Client: The problem here is charge. The target is an ArnR1-like winged helix-turn-helix domain-containing protein from Sulfolobaceae, and the site is a mostly helical surface crowded with lysine and arginine, with tyrosines and a few greasy side chains set between them. A binder has to answer that positive charge and still find something to pack against. The binder is an antibody Fv, numbered sequentially along each chain. I'll mark its residues H: and L:, and leave the target's unprefixed. Every structure and every binding outcome we discuss comes from a prediction model, not from an experiment.

Target sequence: MSRKRNRMEIIANILEECKGGIKKTRLMYKTNLSYRLFCKYTRLLEKKGLITFVDNEYRLTAKGYDYLNRVKEYINLLKKLKEMRESLEDLKDEKQLIKR
Starting binder, heavy and light chains: VH: QVQLLESGGKLVKPGGSLRLSCAASGFTISDSEMIWIRQAPGKGLEWISYISSSNDGTIYADSLMGRFTISRDNAKNSLYLQMNSLRTEDTAVYYCARVDIDDDEDDDELNPFYHWGQGTLVTVSS VL: DIVMTQSPLSLPVTPGEPASISCRSSQSLVSSNGYSALEWYLQKPGQSPQLLIYLASKRLSGVPDRFSGSGSGTDFTLKISRVEAEDAGVYYCMQDKNPPLTFGGGTKVEIK

A model of the two together, with the target as the first chain:
Amino acid sequence: MSRKRNRMEIIANILEECKGGIKKTRLMYKTNLSYRLFCKYTRLLEKKGLITFVDNEYRLTAKGYDYLNRVKEYINLLKKLKEMRESLEDLKDEKQLIKR
Amino acid sequence: QVQLLESGGKLVKPGGSLRLSCAASGFTISDSEMIWIRQAPGKGLEWISYISSSNDGTIYADSLMGRFTISRDNAKNSLYLQMNSLRTEDTAVYYCARVDIDDDEDDDELNPFYHWGQGTLVTVSS
Amino acid sequence: DIVMTQSPLSLPVTPGEPASISCRSSQSLVSSNGYSALEWYLQKPGQSPQLLIYLASKRLSGVPDRFSGSGSGTDFTLKISRVEAEDAGVYYCMQDKNPPLTFGGGTKVEIK
Repeated sequence: MSRKRNRMEIIANILEECKGGIKKTRLMYKTNLSYRLFCKYTRLLEKKGLITFVDNEYRLTAKGYDYLNRVKEYINLLKKLKEMRESLEDLKDEKQLIKR
Repeated sequence: QVQLLESGGKLVKPGGSLRLSCAASGFTISDSEMIWIRQAPGKGLEWISYISSSNDGTIYADSLMGRFTISRDNAKNSLYLQMNSLRTEDTAVYYCARVDIDDDEDDDELNPFYHWGQGTLVTVSS
Repeated sequence: DIVMTQSPLSLPVTPGEPASISCRSSQSLVSSNGYSALEWYLQKPGQSPQLLIYLASKRLSGVPDRFSGSGSGTDFTLKISRVEAEDAGVYYCMQDKNPPLTFGGGTKVEIK
């Protein structure tokens, strides 16, 4: 798995969990992040204006909702692209076997 | 050069209060994730509390039962730990530390370490 | 809380001989990035702890290559291939997976 793809999946998970507001420790638990990774990602996402910390909870901003939707669409397109590539390679292998 | 210097540790009677200070130099405390850790004499290390750089979010060890408060003063570039209702079990060397968080977006194998101060001794005894 | 159990508690060692320290966690330390959130520290007398190994097996820059970390999940080992006099002190493992951050009880390495 690509390192950049894994980061996007981690970010998408954080943003998704922030939709309804979430306490810091609960967010860390639900995203299965180490303490330092959690600090890195939440700091990054706050600086980019995608999440905010209000009333002792992380919450998704309007910009965060938009970014989350785009990231999820991108991840889904990558999955579809990978499936299409695998389907075409299976067909190539099948044709090669048939021809000899 | 990153430096952290704790101060304020002294002898205090049970039930008393004490405020510890941690002066930072070589970095800006308002841009940093900061923690307090303690070590009882002859014992291991125990994490106490955390304060977020951007929003003053805090986390405390459950064992503290709301007796300690972490805070900072950005103008003085200093971190504080207010300790109330002190118990003999709180006798320890108290360290402040900066969480070193790498801003490299591409590297989840992050810069891993905390910058530690030298510690200040708090003794809680009759 | 994640409980960290170290062994042995005391490790007398002859200079030039290998040393091995074990650390076990009560829960898996594997995080979303696939690595184990496990660190090894050395605390020399009168000093604050200093980091040696992070992510279970990665050596911090400047740490001698005689130090190596291994393990994943719940079982971890720190090895010193040939112990030197300056390696004396108390070694701690620490989990950075979930607050509260917790440490092992320590292993006192003494040079004989």

That starting design is our first baseline. Take two neighbours in CDR-H3, H:D104->N plus H:E105->Y. Does this variant bind the target more tightly than the baseline?

Consultant: No, predicted binding is essentially unchanged, so the baseline stays. The starting complex isn't placed with confidence, so there are no trusted old contacts to compare. In the variant, the backbone of H:N104 hydrogen-bonds to the target's K40, while H:Y105 makes a backbone hydrogen bond to R7 and packs against K40 and L44. Both mutations remove an acid facing a basic surface, which may offset what the tyrosine's bulk adds.

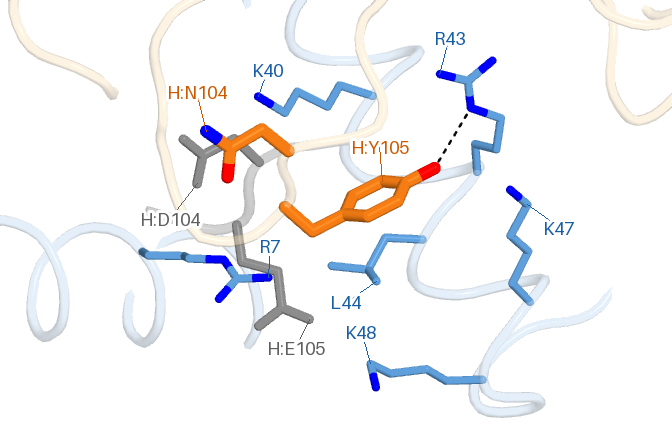
Close-up of H:E105->Y and H:D104->N, old side chains gray and new ones orange, with target residues R7, K40, R43, L44, K47 and K48 in blue. Here and below, any dashes link polar atoms that lie close in one sampled model; the text counts only contacts that most of the models share.

Client: Now CDR-H2. If the binder carried H:S54->L, trading a small polar side chain for a greasy one, would its binding get stronger?

Consultant: No, binding is predicted to stay about the same, and H:S54 remains in the baseline. Neither residue is placed reliably against the target, so the contacts can't explain the result. All we can say is that leucine shows no benefit in this background.

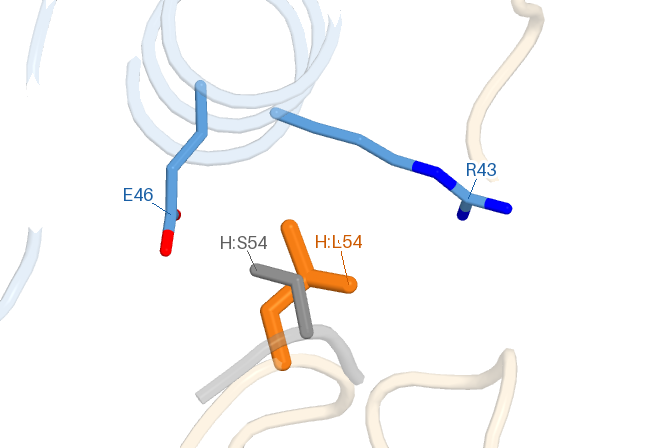
Close-up of H:S54->L, with the old side chain gray, the new one orange and target residues R43 and E46 blue.

Client: On the light chain, CDR-L1 has a serine at position 32. If L:S32->A were adopted, would it be worth keeping?

Consultant: Yes, predicted binding improves with it, and L:A32 enters the baseline. The serine had no dependable placement. The alanine packs on the target's I10 and N32, and its backbone pairs with the backbone of N32. A small, nonpolar side chain probably suits the spot beside I10, and it leaves the backbone contact free to form.

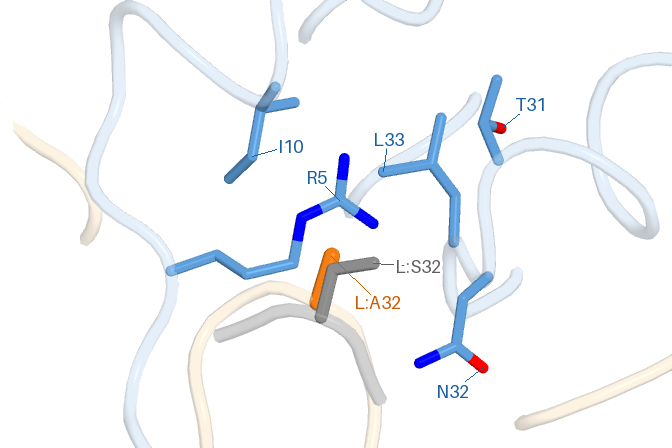
Close-up of L:S32->A, with the old side chain gray, the new one orange and target residues R5, I10, T31, N32 and L33 blue.

Client: Two residues earlier in the same loop, rate L:V30->P: helps, hurts, or neutral?

Consultant: Hurts, and by a large margin in the predictions; the baseline keeps L:V30. That valine only grazes the target's N32, so little direct contact is at stake. With proline, though, the model no longer settles on a reliable arrangement. Proline is rigid, so it may disturb the loop that carries L:A32.

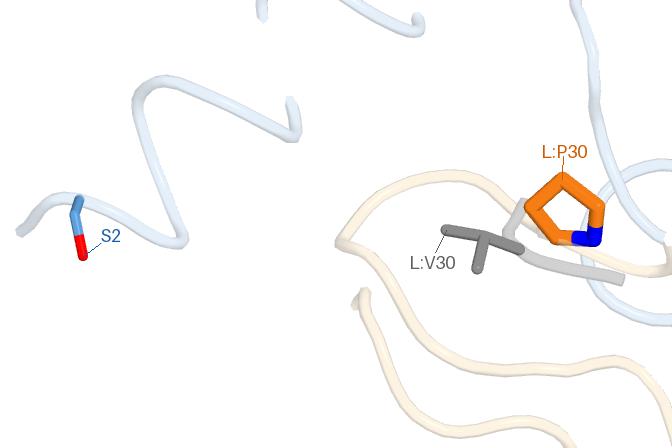
Close-up of L:V30->P, with the old side chain gray, the new one orange and target residue S2 blue.

Client: CDR-L3 next, with L:P99->L plus L:L101->F. Does this variant bind more tightly than the baseline?

Consultant: No, its predicted binding is essentially level, and neither mutation is kept. L:P99 packs on the target's M28 and Y35, whereas L:L99 keeps only a slight touch on M28. At 101, leucine and phenylalanine both pack on Y35. Elsewhere, L:E39 and L:D96 lose their salt bridges with R36, while H:S52 gains a hydrogen bond to K24 and the backbones of H:D100 and H:D104 gain bonds to R36 and K40. These gains and losses may simply cancel.

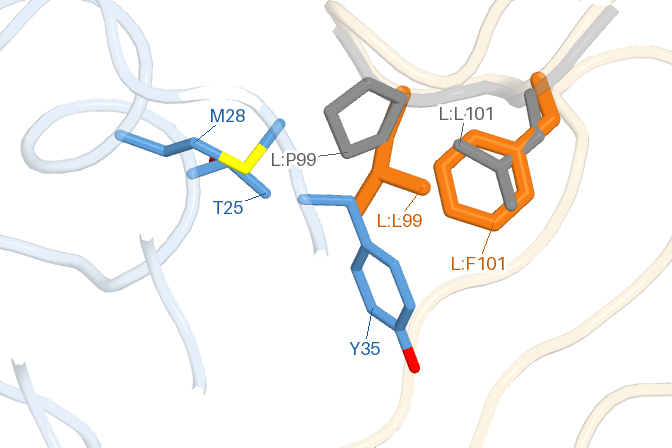
Close-up of L:P99->L and L:L101->F, with old side chains gray, new ones orange and target residues T25, M28 and Y35 blue.

Client: If the binder carried H:F113->D, at the end of CDR-H3, plus L:A32->V, would its binding get stronger?

Consultant: No, it is predicted to weaken instead, so both changes are dropped. H:F113 brushes the target's R36, but H:D113 holds no steady contact, despite having a charge that could suit an arginine. L:V32 keeps every contact of L:A32: the packing on I10 and N32 and the backbone pairing with N32. The variant also loses the backbone bond from H:D31 to R43 and the packing of H:I101 on C39. The contacts cast more suspicion on the aspartate, but the pair doesn't separate the two effects.

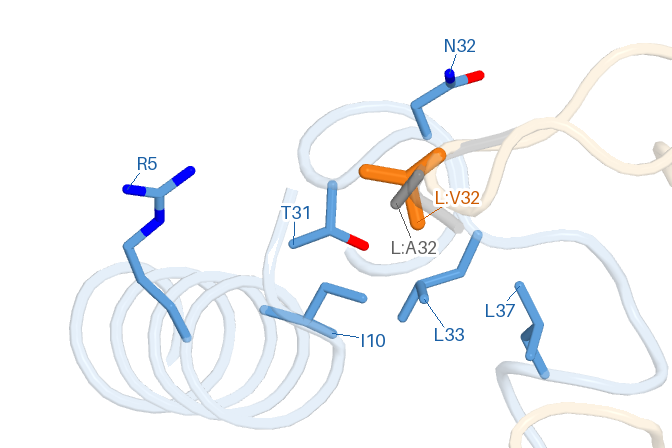
Close-up of L:A32->V, with the old side chain gray, the new one orange and target residues R5, I10, T31, N32, L33 and L37 blue.

Client: If H:P112->F in CDR-H3 plus L:N98->S in CDR-L3 were adopted, would the pair be worth keeping?

Consultant: No, predicted binding declines with it, and the baseline stands. H:P112 makes slight contact with the target's R36, and H:F112 packs there properly. L:N98, however, packs on Y29, and L:S98 makes no lasting contact. Serine is smaller, so it may not reach the tyrosine. That would fit the decline, though the phenylalanine could also share the blame.

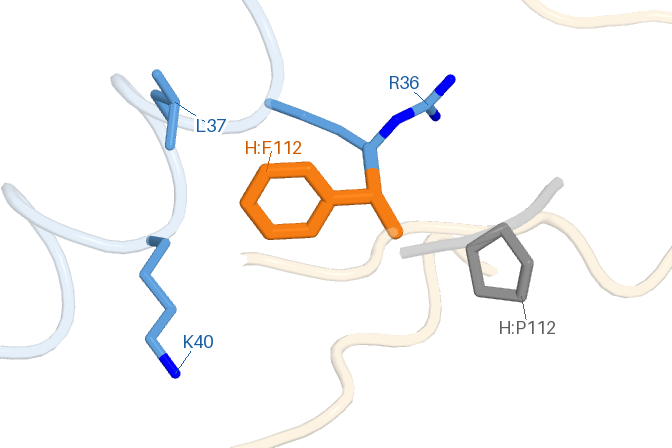
Close-up of H:P112->F, with the old side chain gray, the new one orange and target residues R36, L37 and K40 blue.

Client: Rate H:Y50->R in CDR-H2 together with L:G34->D in CDR-L1: helps, hurts, or neutral?

Consultant: Hurts, according to the predictions, so neither is carried forward. H:Y50 packs on the target's Y35 and C39, while L:G34 has no steady contact to lose. In the variant, neither new residue is placed reliably. An arginine at 50 gives up an aromatic ring and brings positive charge to an already basic surface, a likely problem, but the aspartate was not tested apart from it.

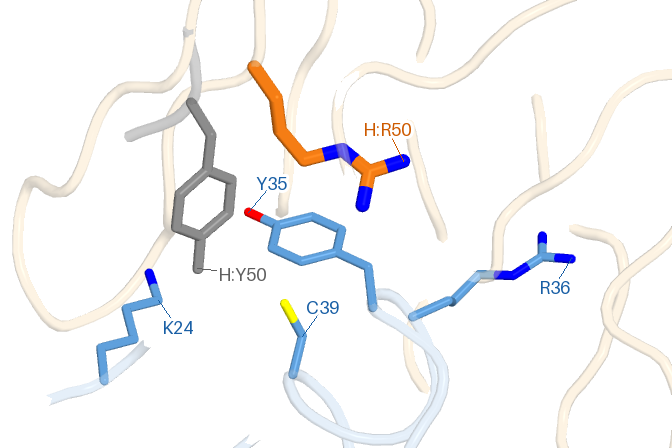
Close-up of H:Y50->R, with the old side chain gray, the new one orange and target residues K24, Y35, R36 and C39 blue.

Client: Staying in CDR-H2, does the H:S53->N variant bind more tightly than the baseline?

Consultant: No, predicted binding is essentially unchanged, and H:S53 stays. Serine and asparagine both just graze the target's R43, and both are polar and uncharged, so a similar result is reasonable. Around them, H:E105 gains packing on R7 but loses its packing on L44 and its salt bridge with K48, and H:Y114 stops packing on R36.

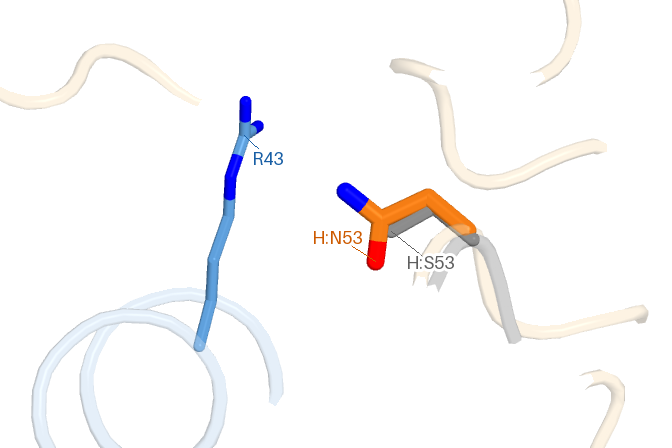
Close-up of H:S53->N, with the old side chain gray, the new one orange and target residue R43 blue.

Client: Position 54 again, now with a CDR-H3 partner. If the binder carried H:S54->L plus H:D107->T, would its binding get stronger?

Consultant: No, it is predicted to stay about the same, so the baseline keeps H:S54 and H:D107. H:S54 hydrogen-bonds to the target's E46; H:L54 gives that up and packs on R43. The backbone of residue 107 bonds to K40 with either side chain, and H:S53 gains a hydrogen bond to R43. Exchanging a polar contact for a greasy one may come out even here.

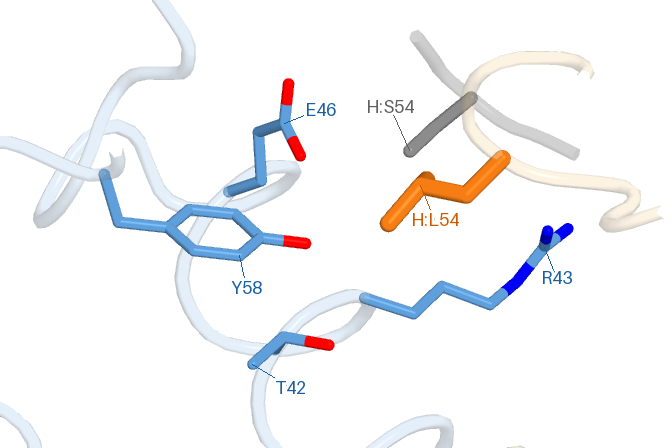
Close-up of H:S54->L, with the old side chain gray, the new one orange and target residues T42, R43, E46 and Y58 blue.

Client: And with a different partner, H:S54->L plus H:V99->L, would it be worth keeping?

Consultant: Yes, predicted binding improves with it, and both leucines join the baseline. H:L54 now packs on the target's R43, E46 and K47, in place of the serine's hydrogen bond to E46. H:V99 packs on Y35 and R36; H:L99 keeps only Y35. New contacts also appear: H:I59 packs on K24, the backbone of H:D104 bonds to K40, and H:D107 bonds to Y41. The broader packing at 54 may help, but H:S54->L was neutral in both earlier tests, so the credit belongs to the pair.

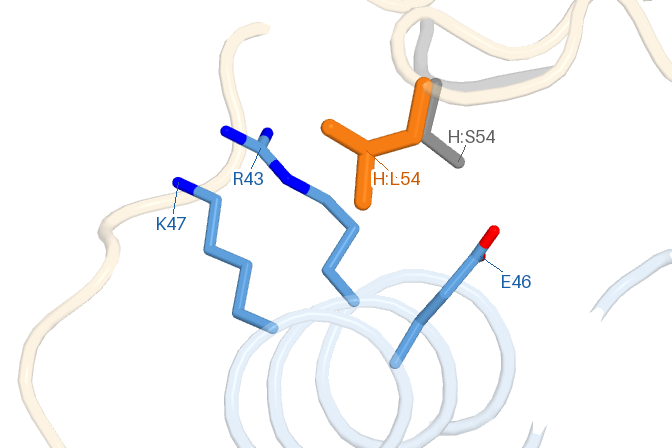
Close-up of H:S54->L, with the old side chain gray, the new one orange and target residues R43, E46 and K47 blue.

Client: Rate H:S53->D in CDR-H2 plus L:N33->I in CDR-L1: helps, hurts, or neutral?

Consultant: Hurts, in the predictions; the baseline keeps H:S53 and L:N33. H:D53 does gain packing and a salt bridge with the target's R43, where the serine made only slight contact. L:N33 and L:I33 both pack on L37. But H:L54 loses its packing on E46 and K47, and H:N55 loses its hydrogen bond to E46. One new salt bridge may not repay that loss next door, though the two mutations can't be judged separately.

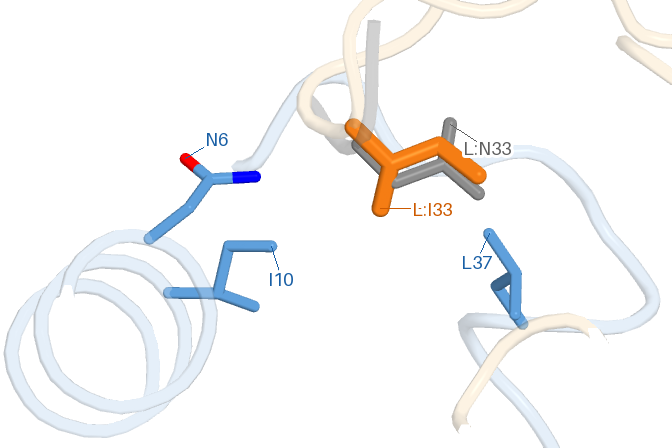
Close-up of L:N33->I, with the old side chain gray, the new one orange and target residues N6, I10 and L37 blue.

Client: Next to the alanine in CDR-L1, does the L:S31->A variant bind more tightly than the baseline?

Consultant: No, predicted binding is essentially the same, and the serine stays. Both residues pack on the target's S34, so the hydroxyl seems to matter little. The backbone of H:G57 gains a bond to K24, while H:D107 loses its bond to Y41.

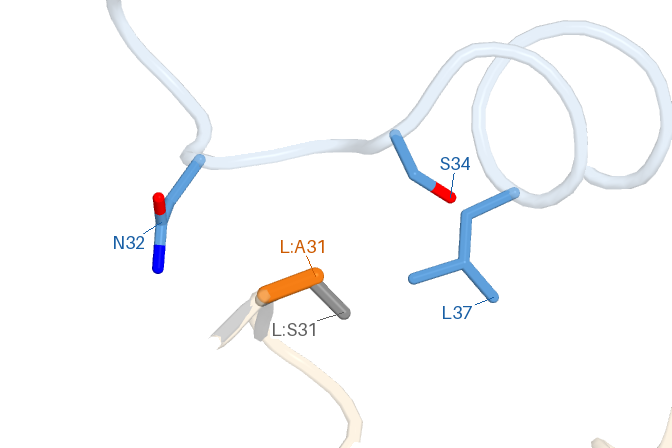
Close-up of L:S31->A, with the old side chain gray, the new one orange and target residues N32, S34 and L37 blue.

Client: If the binder carried L:E39->L, replacing an acid in CDR-L1 with a greasy residue, would its binding get stronger?

Consultant: No, it is predicted to weaken, so L:E39 stays. The glutamate forms a salt bridge with the target's R36; the leucine makes no steady contact, and L:D96 also stops packing on Y35. Leucine has no charge to pair with an arginine, which probably accounts for much of the decline. This mutation was tested alone, so the result belongs to position 39.

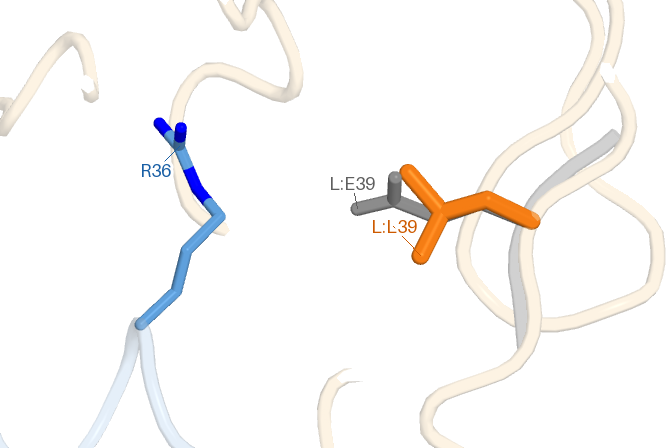
Close-up of L:E39->L, with the old side chain gray, the new one orange and target residue R36 blue.

Client: If L:Y54->E were adopted, adding an acid from the light-chain framework, would it be worth keeping?

Consultant: Not especially; predicted binding barely changes, and the tyrosine remains. L:Y54 only skims the target's R36, while L:E54 forms a salt bridge with it. Yet H:L110 stops packing on R36, and H:D107 trades its bond to Y41 for a backbone bond to K40. Since L:E39 already pairs with R36 in the baseline, a second acid there may add little.

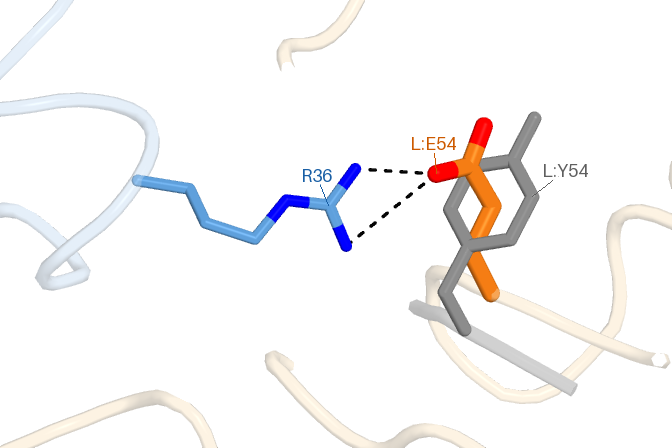
Close-up of L:Y54->E, with the old side chain gray, the new one orange and target residue R36 blue.

Client: Rate H:N55->Y in CDR-H2 plus L:A32->L in CDR-L1: helps, hurts, or neutral?

Consultant: Hurts, with a large predicted loss, and the baseline is unchanged. H:N55 hydrogen-bonds to the target's E46 and Y58 and packs on F53. L:A32 packs on I10 and N32 and pairs with the backbone of N32. In the variant, neither replacement has a reliable position. Both are much larger than what they replace, so crowding is a plausible cause, but the test doesn't show which one matters more.

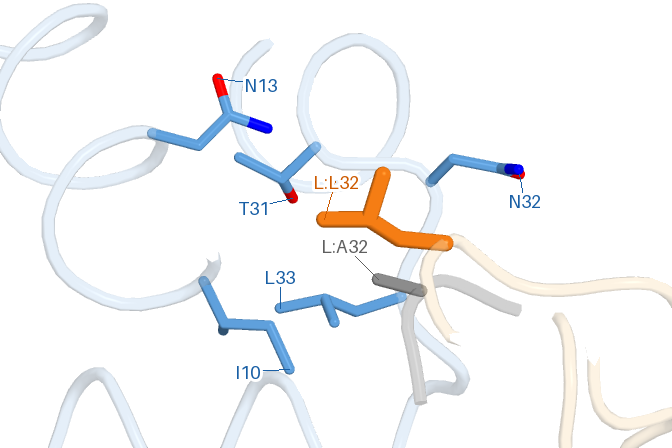
Close-up of L:A32->L, with the old side chain gray, the new one orange and target residues I10, N13, T31, N32 and L33 blue.

Client: Does the variant with H:P112->V in CDR-H3 plus L:Y54->D in the framework bind more tightly than the baseline?

Consultant: No, its predicted binding is essentially unchanged, so neither is kept. H:V112 packs on the target's R36 and adds a backbone hydrogen bond to it, where the proline made only light contact. L:D54 gains a salt bridge with the same arginine. Against that, H:L110 loses its packing on R36 and L37, and H:D107 loses its bond to Y41. R36 may already be well enough occupied that more contact with it brings little.

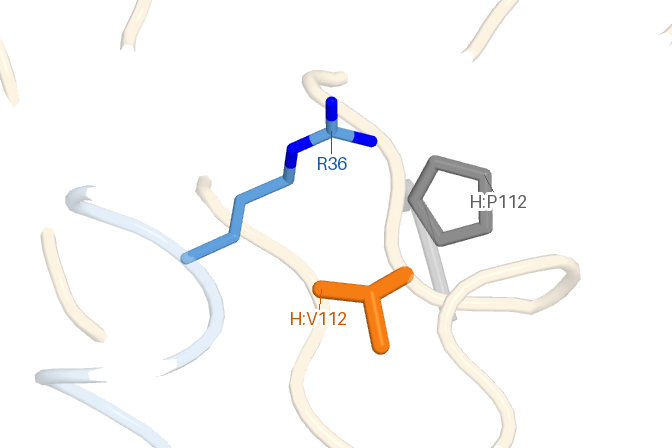
Close-up of H:P112->V, with the old side chain gray, the new one orange and target residue R36 blue.

Client: If the binder carried H:E105->S in CDR-H3 plus L:D96->E in CDR-L3, would its binding get stronger?

Consultant: Yes, it is predicted to get stronger, and both mutations enter the baseline. The backbone bond from residue 105 moves from the target's R7 to K40. L:D96 packs on Y35 and forms a salt bridge with R36; L:E96 instead packs on R36 and bonds to its backbone, while keeping the backbone pairing with Y35. H:E33 gains a salt bridge with R43, H:Y50 packs on K24, and H:S52 bonds to K24. Glutamate's longer side chain may suit R36 better, but the two mutations share the credit.

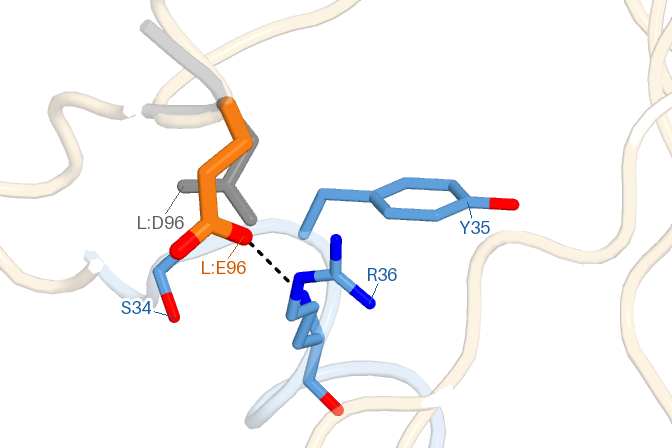
Close-up of L:D96->E, with the old side chain gray, the new one orange and target residues S34, Y35 and R36 blue.

Client: So which design ends up best, and how does it compare with the start?

Consultant: The best is this last baseline, carrying L:S32->A, H:S54->L, H:V99->L, H:E105->S and L:D96->E. It is predicted to bind far better than the starting design, and the model has moderate confidence in its interface.

Final binder, heavy and light chains: VH: QVQLLESGGKLVKPGGSLRLSCAASGFTISDSEMIWIRQAPGKGLEWISYISSLNDGTIYADSLMGRFTISRDNAKNSLYLQMNSLRTEDTAVYYCARLDIDDDSDDDELNPFYHWGQGTLVTVSS VL: DIVMTQSPLSLPVTPGEPASISCRSSQSLVSANGYSALEWYLQKPGQSPQLLIYLASKRLSGVPDRFSGSGSGTDFTLKISRVEAEDAGVYYCMQEKNPPLTFGGGTKVEIK

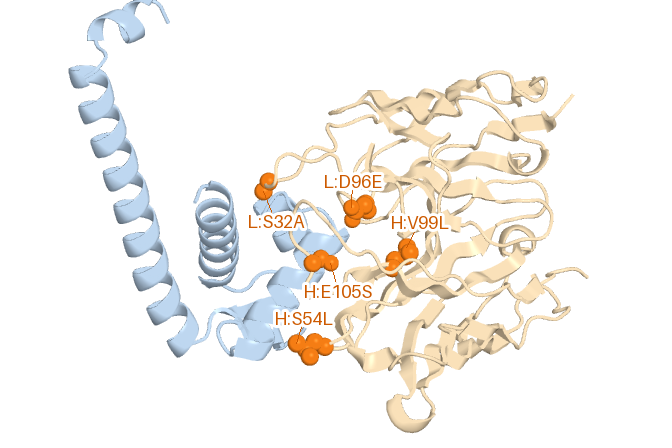
The whole final complex, target pale blue and binder pale orange, with side chains that differ from the start shown as orange spheres.

Client: What does this target want from a binder?

Consultant: The predictions favor acids placed where they meet its basic residues. L:E39 should stay acidic to pair with R36. In the final model, H:E33, H:D100 and H:D103 form salt bridges with R43, and H:D106 and H:D107 do so with R7. But more acid isn't automatically better: a salt bridge from L:54 to R36 brings no predicted gain, and H:S53->D sits in a weaker pair.

Between the charges, the surface wants packing of the right size. Keep L:32 small: alanine helps, while the valine and leucine variants both decline, though each has a partner mutation. Keep the aromatic H:Y50 and the polar H:N55; the variants replacing them do worse, again in pairs. Leucine at H:54 is favored alongside H:V99->L, not on its own evidence. Glutamate at L:96 looks promising, with the same doubt because H:E105->S came with it.

Above all, avoid proline at L:30, which costs a great deal by itself in the predictions. Be wary, too, of adding positive charge at H:50, or of shortening L:N98, which packs on Y29.